The site on this DUF5655 domain-containing protein poses a mixed chemical problem. Its strands and loops present aromatic rings, small polar side chains, exposed backbone and positively charged arginines close together, so a binder has to cover nonpolar surface while finding partners for the polar groups it buries. The binder here is a 120-residue nanobody (VHH). Nothing has been measured at the bench: the structures and all effects on binding are computed predictions.

Target sequence: MSDAREWTVEDHLTGAAPEHVALCRRVEELLLGMGDVHRSVSRTTITFVGTRRGFAGARPTSRGVRGYLDLTRTLPDDPRVTNVSPYTARLFVHQYLLRDETDLDDTFVGWLREAHAVGQGAHLRRPADPGARP

Starting nanobody: QLQLQESGPGLVKPSETLSLTCTVSGGSIIDEYAFWSWIRQPPGKGLEWIGHIHYNGKANYNPSLKNRVTISVDTSKNQFSLKLSSVTAADTAVYYCARVDVGFQDIDSRGQGTLVTVSS

A model of the two together, with the target as the first chain:
Amino acid sequence: MSDAREWTVEDHLTGAAPEHVALCRRVEELLLGMGDVHRSVSRTTITFVGTRRGFAGARPTSRGVRGYLDLTRTLPDDPRVTNVSPYTARLFVHQYLLRDETDLDDTFVGWLREAHAVGQGAHLRRPADPGARP
Amino acid sequence: QLQLQESGPGLVKPSETLSLTCTVSGGSIIDEYAFWSWIRQPPGKGLEWIGHIHYNGKANYNPSLKNRVTISVDTSKNQFSLKLSSVTAADTAVYYCARVDVGFQDIDSRGQGTLVTVSS
Repeated sequence: MSDAREWTVEDHLTGAAPEHVALCRRVEELLLGMGDVHRSVSRTTITFVGTRRGFAGARPTSRGVRGYLDLTRTLPDDPRVTNVSPYTARLFVHQYLLRDETDLDDTFVGWLREAHAVGQGAHLRRPADPGARP
Repeated sequence: QLQLQESGPGLVKPSETLSLTCTVSGGSIIDEYAFWSWIRQPPGKGLEWIGHIHYNGKANYNPSLKNRVTISVDTSKNQFSLKLSSVTAADTAVYYCARVDVGFQDIDSRGQGTLVTVSS
């Protein structure tokens, strides 16, 4: 039994299919490679955190890689997007499922980059947002 | 160890308003990553999502209940509440409050539930 003080990324990966673990690690590598990103791991979430806020999550499941993206817009219909919820004045949380590596295409990577911009605080720089900083 | 506790009348007359409060302890309702949620289970049926609120005041509701439901939050009391108007016998259920993670939207803490019966 590992140290029971905190959850780790490995705790979330235990029991998942090897191909979905590998796909999840590819999402993680992409997000961490976007710059100024770290992981925040809790009992219920693995969150990728930018300089200003958490912006995305990913975990492997029996059906693929499930996760979420915080975006400033709603995405068009796409089978990879399983739910969209507004939760702040400017943010919409999107849940996603990637079934295999073909789902991790340039379009999806673009969505990861949009979410990363939210993590860096891009949603705060609009003129009508008095707290925004460049 | 976040704890949530439902409170309110267990019996409501038809056409009146069902009113419940959830008290959060062991943690703060001021939580950027939480949807403070109301869920119910009618007898012999599955769980039905009623709605949720973020501590900033933004609420979202089940479309089938939207015209009758209001969820509100009182950060000073560490509480959030449910009002469901114009109740009928179909609204008889066990009502739960819950913390739902905004990202994955899994329930990560839930109250014990309180039975509310709509009856003359």

Numbering runs sequentially along each chain and follows no antibody scheme. In the starting design, the nanobody's CDR1 reaches target Arg53, Gly54 and Tyr87, and CDR2 lies beside target Pro86 and Tyr87. CDR3 extends across the strands, where binder Asp106 forms a salt bridge with target Arg59. Each variant is made from the working design, meaning the best so far, and compared with it.

Q105H changes a CDR3 glutamine that hydrogen bonds to target Ser85 and rests against target Gln95. The variant is a much poorer predicted binder, and the starting design stays. It cannot be placed reliably on the target, so its contacts are unknown. A rigid imidazole may be unable to match the reach and hydrogen-bonding geometry of glutamine's flexible amide.

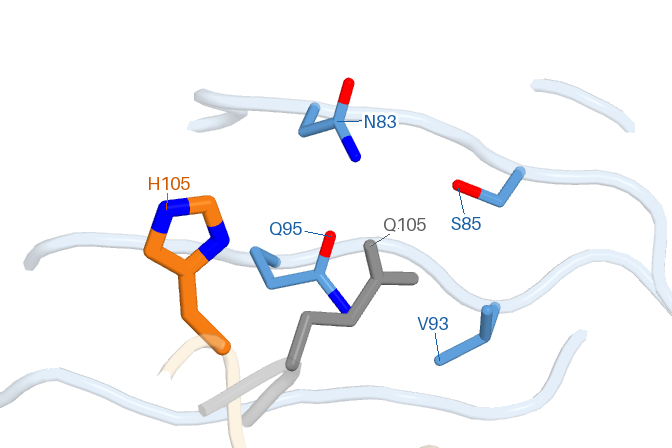
Q105H laid onto the earlier pose near target Ser85 and Gln95, with the old side chain gray, the new one orange and target residues blue. Each close-up shows one of several predicted models, with close polar atoms joined by dashes; the text follows the consensus of the predictions, so the two can differ.

V102D puts a carboxylate in place of the CDR3 valine that sits against target Tyr87 and Val93. This gives a far poorer predicted binder, which is set aside. No dependable binding arrangement emerges. The likely cost is that of stripping water from a charged group to lodge it against nonpolar neighbours.

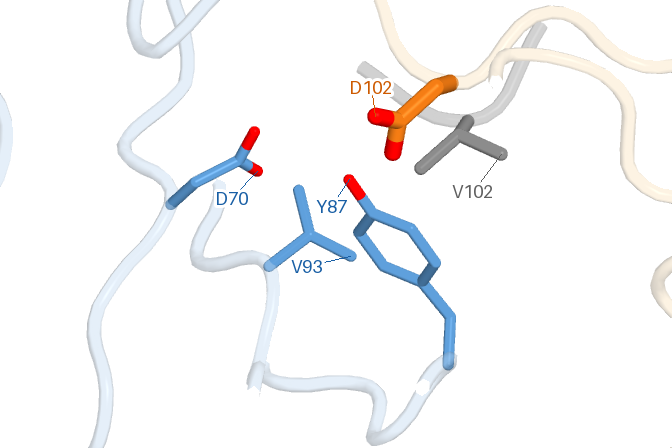
V102D overlaid on the earlier pose, with target Asp70, Tyr87 and Val93.

In CDR2, K58I replaces a lysine that lies along target Pro86 and Tyr87. The result is a better predicted binder and becomes the working design. Ile58 contacts target Tyr87 and Thr88, and the nanobody shifts, bringing its Phe35 against target Ser85 and its Asn60 against target Pro86. Lysine probably serves here mainly as a hydrocarbon chain, and isoleucine offers similar surface with no charge and less flexibility.

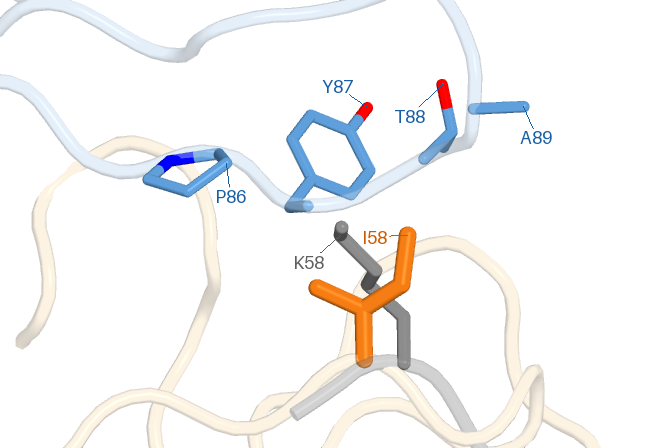
K58I beside target Pro86, Tyr87 and Thr88.

I107E alters a CDR3 isoleucine that, in the working design, leans on target Trp7. The variant is a much poorer predicted binder and is dropped. Its position on the target is uncertain, but a charged glutamate is plausibly a weak substitute for hydrocarbon next to an indole ring.

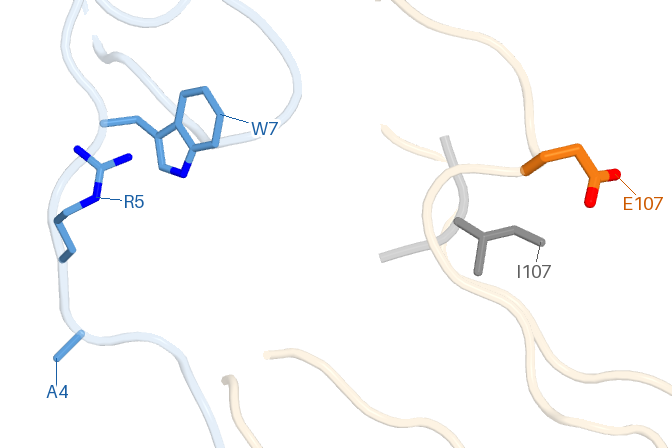
I107E with target Ala4, Arg5 and Trp7.

Q105F returns to binder Gln105, which at this stage simply rests against target Gln95. A poorer predicted binder results, so glutamine stays. Phe105 still meets target Gln95, but the hydrogen bond from binder Asn60 to the backbone of target Pro86 disappears. Together with the histidine result, this suggests that a ring fits here less well than a slender amide and may disturb the seating of other loops.

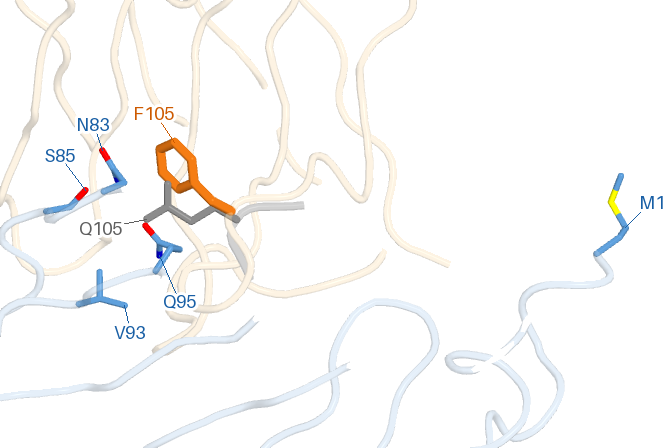
Q105F among target Asn83, Ser85, Val93 and Gln95.

With I107F, the binder isoleucine next to target Trp7 becomes aromatic. This is a far poorer predicted binder, and Ile107 is retained. The model finds no trustworthy placement for the variant. Since both glutamate and phenylalanine fare badly, hydrophobicity alone seems insufficient, and isoleucine's size and branching may matter to the contact or to the shape of CDR3.

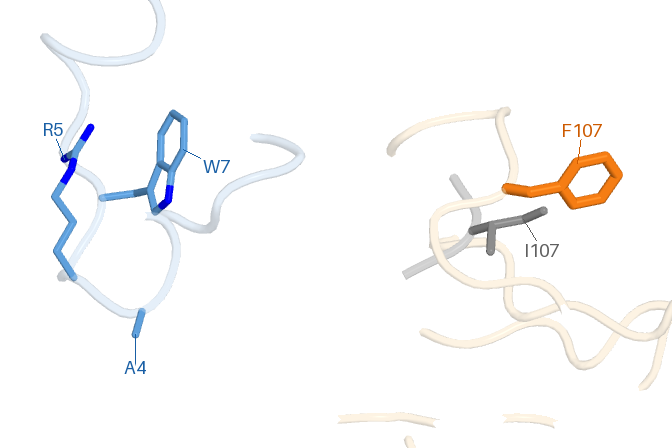
I107F near target Ala4, Arg5 and Trp7.

H54W enlarges the CDR2 histidine that contacts target Tyr87. The substitution makes a much poorer predicted binder and is not kept. Trp54 touches both Tyr87 and Thr88 of the target, while binder Asn60 loses its packing against target Pro86. These modest changes do not explain so large a drop, though the bulkier ring may strain the fit of CDR2.

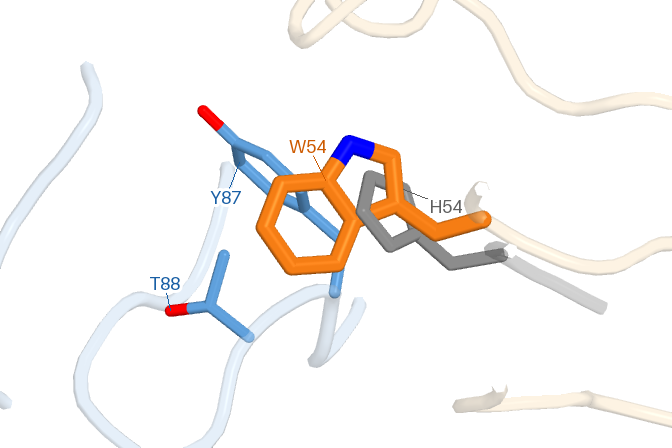
H54W alongside target Tyr87 and Thr88.

F35W enlarges a CDR1 phenylalanine that lies against target Ser85, Tyr87 and Val93. The variant is a better predicted binder, and the working design now carries F35W/K58I. Trp35 keeps the contacts with target Ser85 and Val93 but leaves Tyr87 as the nanobody resettles. Binder Asn60 no longer packs against target Pro86, and binder Phe104 loses a backbone hydrogen bond to target Arg66. The contacts alone do not account for the gain; perhaps the broader indole covers this part of the strands more snugly.

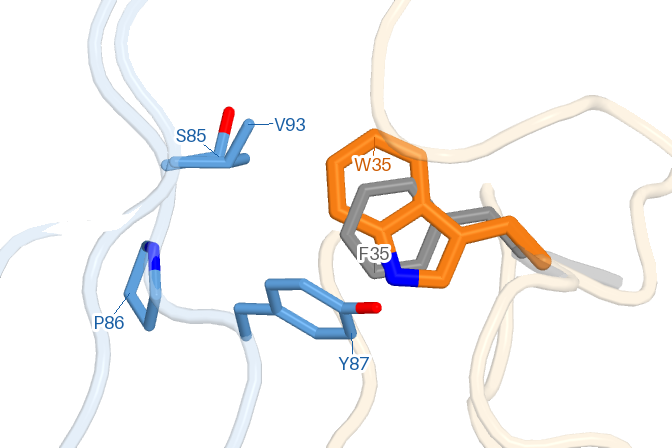
F35W with target Ser85, Pro86, Tyr87 and Val93.

N60G removes the side chain of a CDR2 asparagine that hydrogen bonds to the backbone of target Pro86. The glycine variant is a poorer predicted binder and is left behind. Gly60 makes no consistent contact with the target. Binder Val102 and Gln105 lose their hydrogen bonds to target Gln95, although binder Phe104 regains its backbone bond to target Arg66. On this variant alone, either the lost bonds or glycine's extra backbone freedom could be responsible.

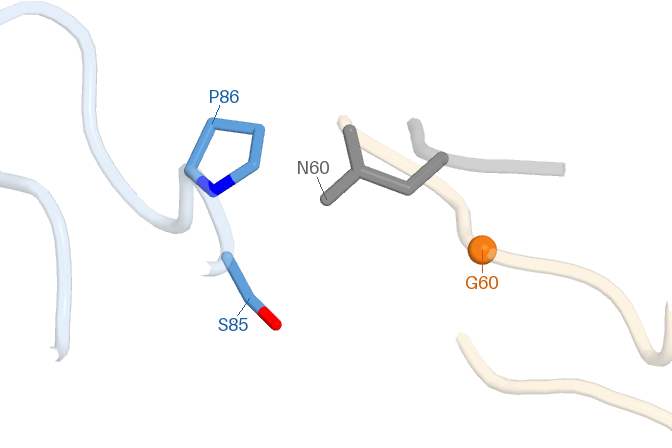
N60G next to target Ser85 and Pro86.

I58K restores the starting lysine where binder Ile58 now touches target Pro86 and Thr88. With Trp35 present, the reversal yields a far poorer predicted binder, so isoleucine stays. The variant has no well-defined position on the target. Both directions of the exchange support the idea that this patch prefers compact hydrocarbon to a long, charged side chain.

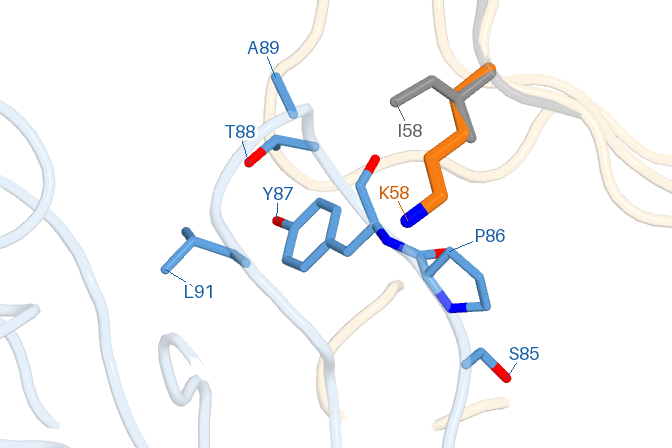
I58K superimposed on the earlier pose, near target Pro86, Tyr87 and Thr88.

N60L swaps the binder asparagine bonded to the backbone of target Pro86 for a nonpolar residue of similar size. Predicted binding is essentially unchanged, and the working design keeps Asn60. Leu60 has no lasting target contact, and the hydrogen bonds from binder Val102 and Gln105 to target Gln95 vanish, just as with glycine. Because leucine gives up the same bonds without a clear penalty, glycine's deficit more likely comes from flexibility or missing side-chain bulk.

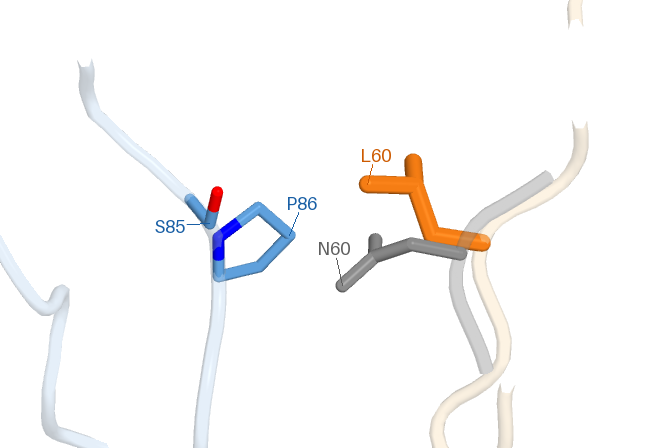
N60L beside target Ser85 and Pro86.

F104R changes the CDR3 phenylalanine that nestles among target Thr45, Gly57, Ala58, Arg59, Gly67 and Tyr68. It produces a much poorer predicted binder and is discarded. No reliable complex is modelled. The target's glycines and alanine probably leave a shallow floor suited to a flat, neutral ring, whereas arginine would bring positive charge close to target Arg59.

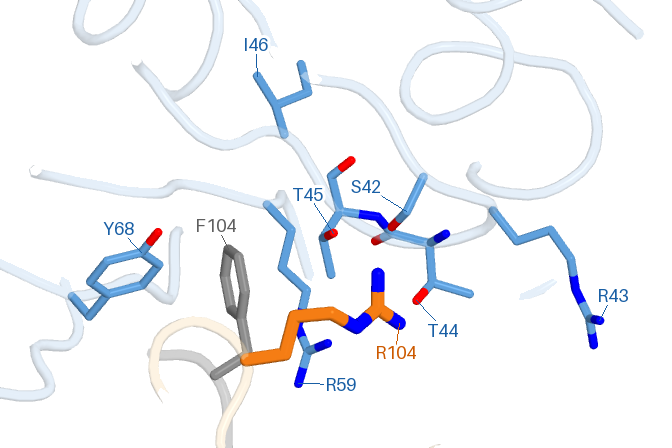
F104R laid onto the earlier pose, with target Thr45, Arg59 and Tyr68.

In CDR1, E32T shortens a glutamate that forms a salt bridge with target Arg53 and, through its backbone, a hydrogen bond with target Tyr87. The variant is a far poorer predicted binder, so Glu32 remains. Thr32 preserves the backbone bond but loses the salt bridge, which points to the charge pair as glutamate's main contribution.

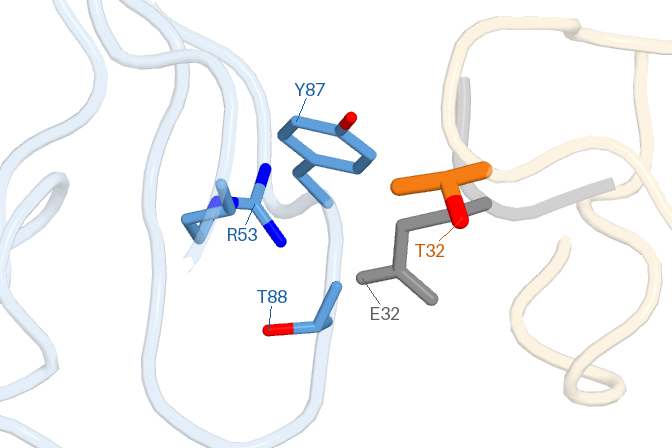
E32T with target Arg53, Tyr87 and Thr88.

H54D replaces the binder histidine lying against target Tyr87 with a short acidic residue. The outcome is a much poorer predicted binder, which is not carried forward. Its placement is too uncertain to assign contacts. Aspartate presumably gives up the ring-to-ring contact and adds a charge that is costly to shield from water.

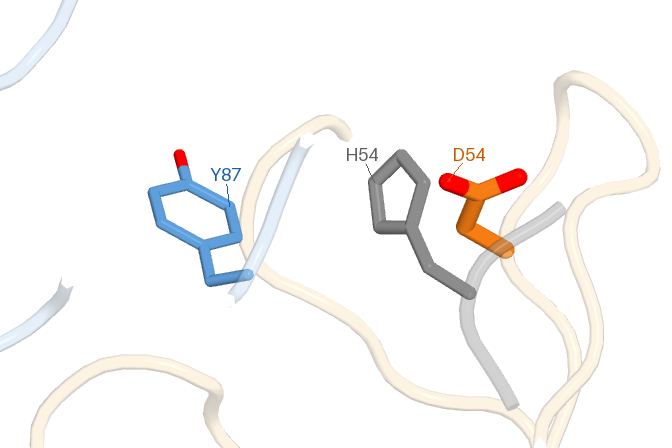
H54D next to target Tyr87.

H54M puts a flexible, nonpolar chain at the same binder position beside target Tyr87. This too is a far poorer predicted binder, and histidine stays. Again the model settles on no convincing arrangement. With a larger ring, an acid and a thioether all disfavoured, the position appears to need histidine's particular combination of a small flat ring and polar nitrogens.

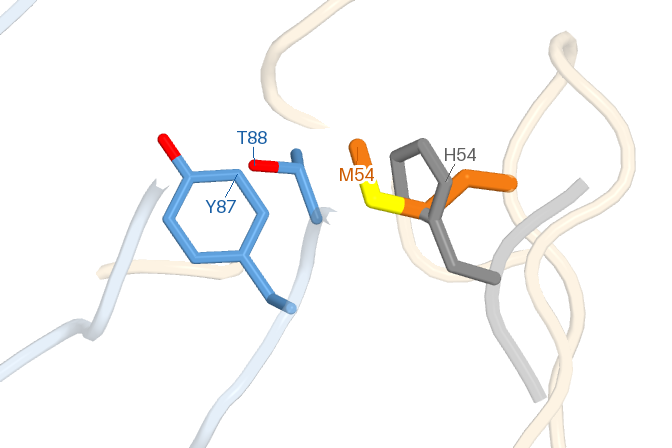
H54M near target Tyr87 and Thr88.

N56S trims a CDR2 asparagine that hydrogen bonds to the backbone of target Tyr87 in the starting design but now only grazes Tyr87 and Thr88. The variant is a better predicted binder and takes over as the working design. Ser56 is just as lightly engaged, yet binder Glu32 now also packs against target Arg53, and binder Ile58 regains contact with target Tyr87. The benefit is probably indirect, with the smaller side chain letting nearby residues settle closer.

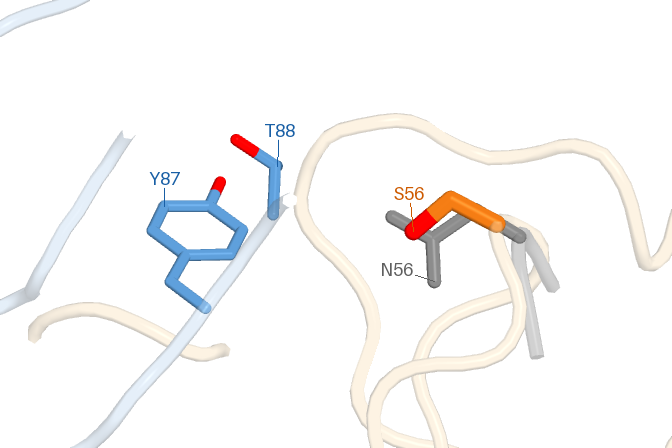
N56S alongside target Tyr87 and Thr88.

I58V takes one carbon from the binder isoleucine that spans target Pro86, Tyr87 and Thr88. The variant is neither a better nor a poorer predicted binder to any clear degree, so Ile58 is kept. Val58 reaches the same target residues, suggesting that a branched nonpolar side chain is enough and the extra carbon adds little.

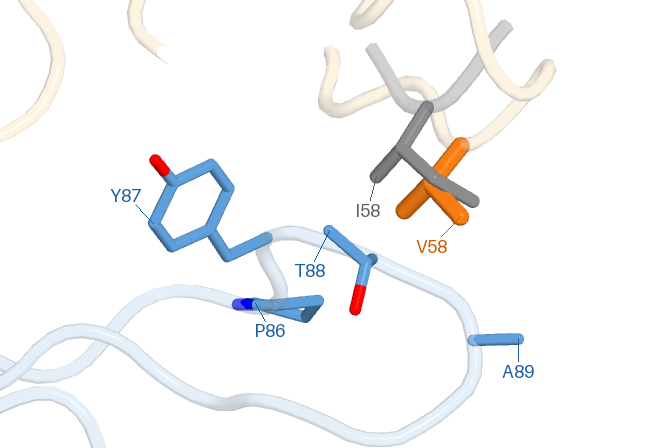
I58V with target Pro86, Tyr87, Thr88 and Ala89.

F104Y adds a hydroxyl to the binder ring seated among target Thr45, Gly57, Ala58, Arg59, Arg66, Gly67 and Tyr68. That small addition makes a much poorer predicted binder, and phenylalanine is retained. The nanobody moves, and Tyr104 lies against target Val49, away from its former neighbours. The original pocket may have neither room nor a hydrogen-bonding partner for a hydroxyl at the tip of the ring.

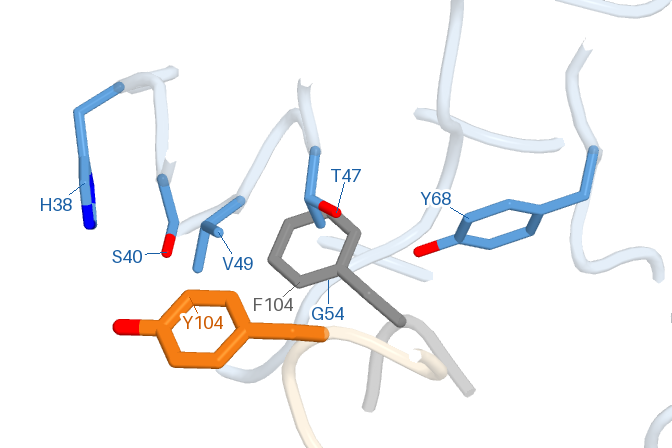
F104Y with the old binder laid onto the new pose, near target Thr47, Val49 and Tyr68.

The best design overall carries F35W/N56S/K58I. It is a far better predicted binder than the start, and its interface is modelled with confidence.

Final nanobody: QLQLQESGPGLVKPSETLSLTCTVSGGSIIDEYAWWSWIRQPPGKGLEWIGHIHYSGIANYNPSLKNRVTISVDTSKNQFSLKLSSVTAADTAVYYCARVDVGFQDIDSRGQGTLVTVSS

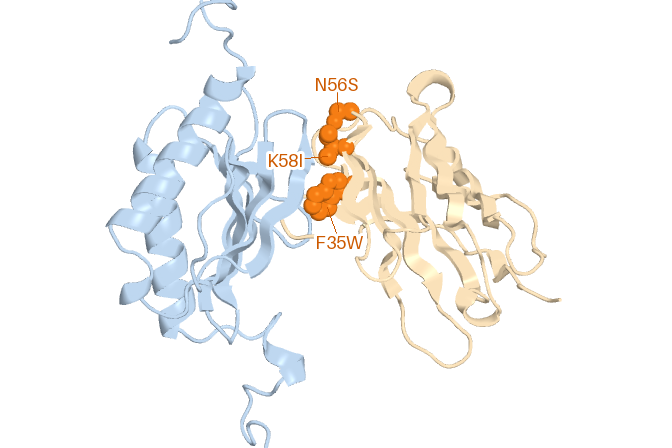
The whole final complex, with the target pale blue, the binder pale orange and the side chains that differ from the start as orange spheres.

For this target, the predictions favor closely fitted nonpolar side chains flanked by specific polar contacts. In CDR3, that means phenylalanine at 104 over target Gly57 and Gly67, valine at 102 against target Tyr87 and Val93, and a flexible glutamine at 105 beside target Gln95. Isoleucine is preferred at binder position 107, although its contact with target Trp7 is not part of the final interface. Along the target stretch from Ser85 to Thr88, the favored binder residues are tryptophan at 35, histidine at 54, a small serine at 56, and isoleucine or valine at 58. Binder position 60 accepts asparagine or leucine.

The predictions also favor keeping binder Glu32 paired with target Arg53. The salt bridge from binder Asp106 to target Arg59 is present in the final model too, as are hydrogen bonds from binder Tyr33 and Gly103 to target Gly54 and Gln95 respectively, but no variant tests those positions. The substitutions to avoid in the binder are charged residues at 54, 58, 102, 104 and 107, rings at 105, and glycine at 60. Added bulk has to be judged site by site: it improves predicted binding at 35 but is costly at 54 and 107, and at 104 even one extra hydroxyl is disfavoured.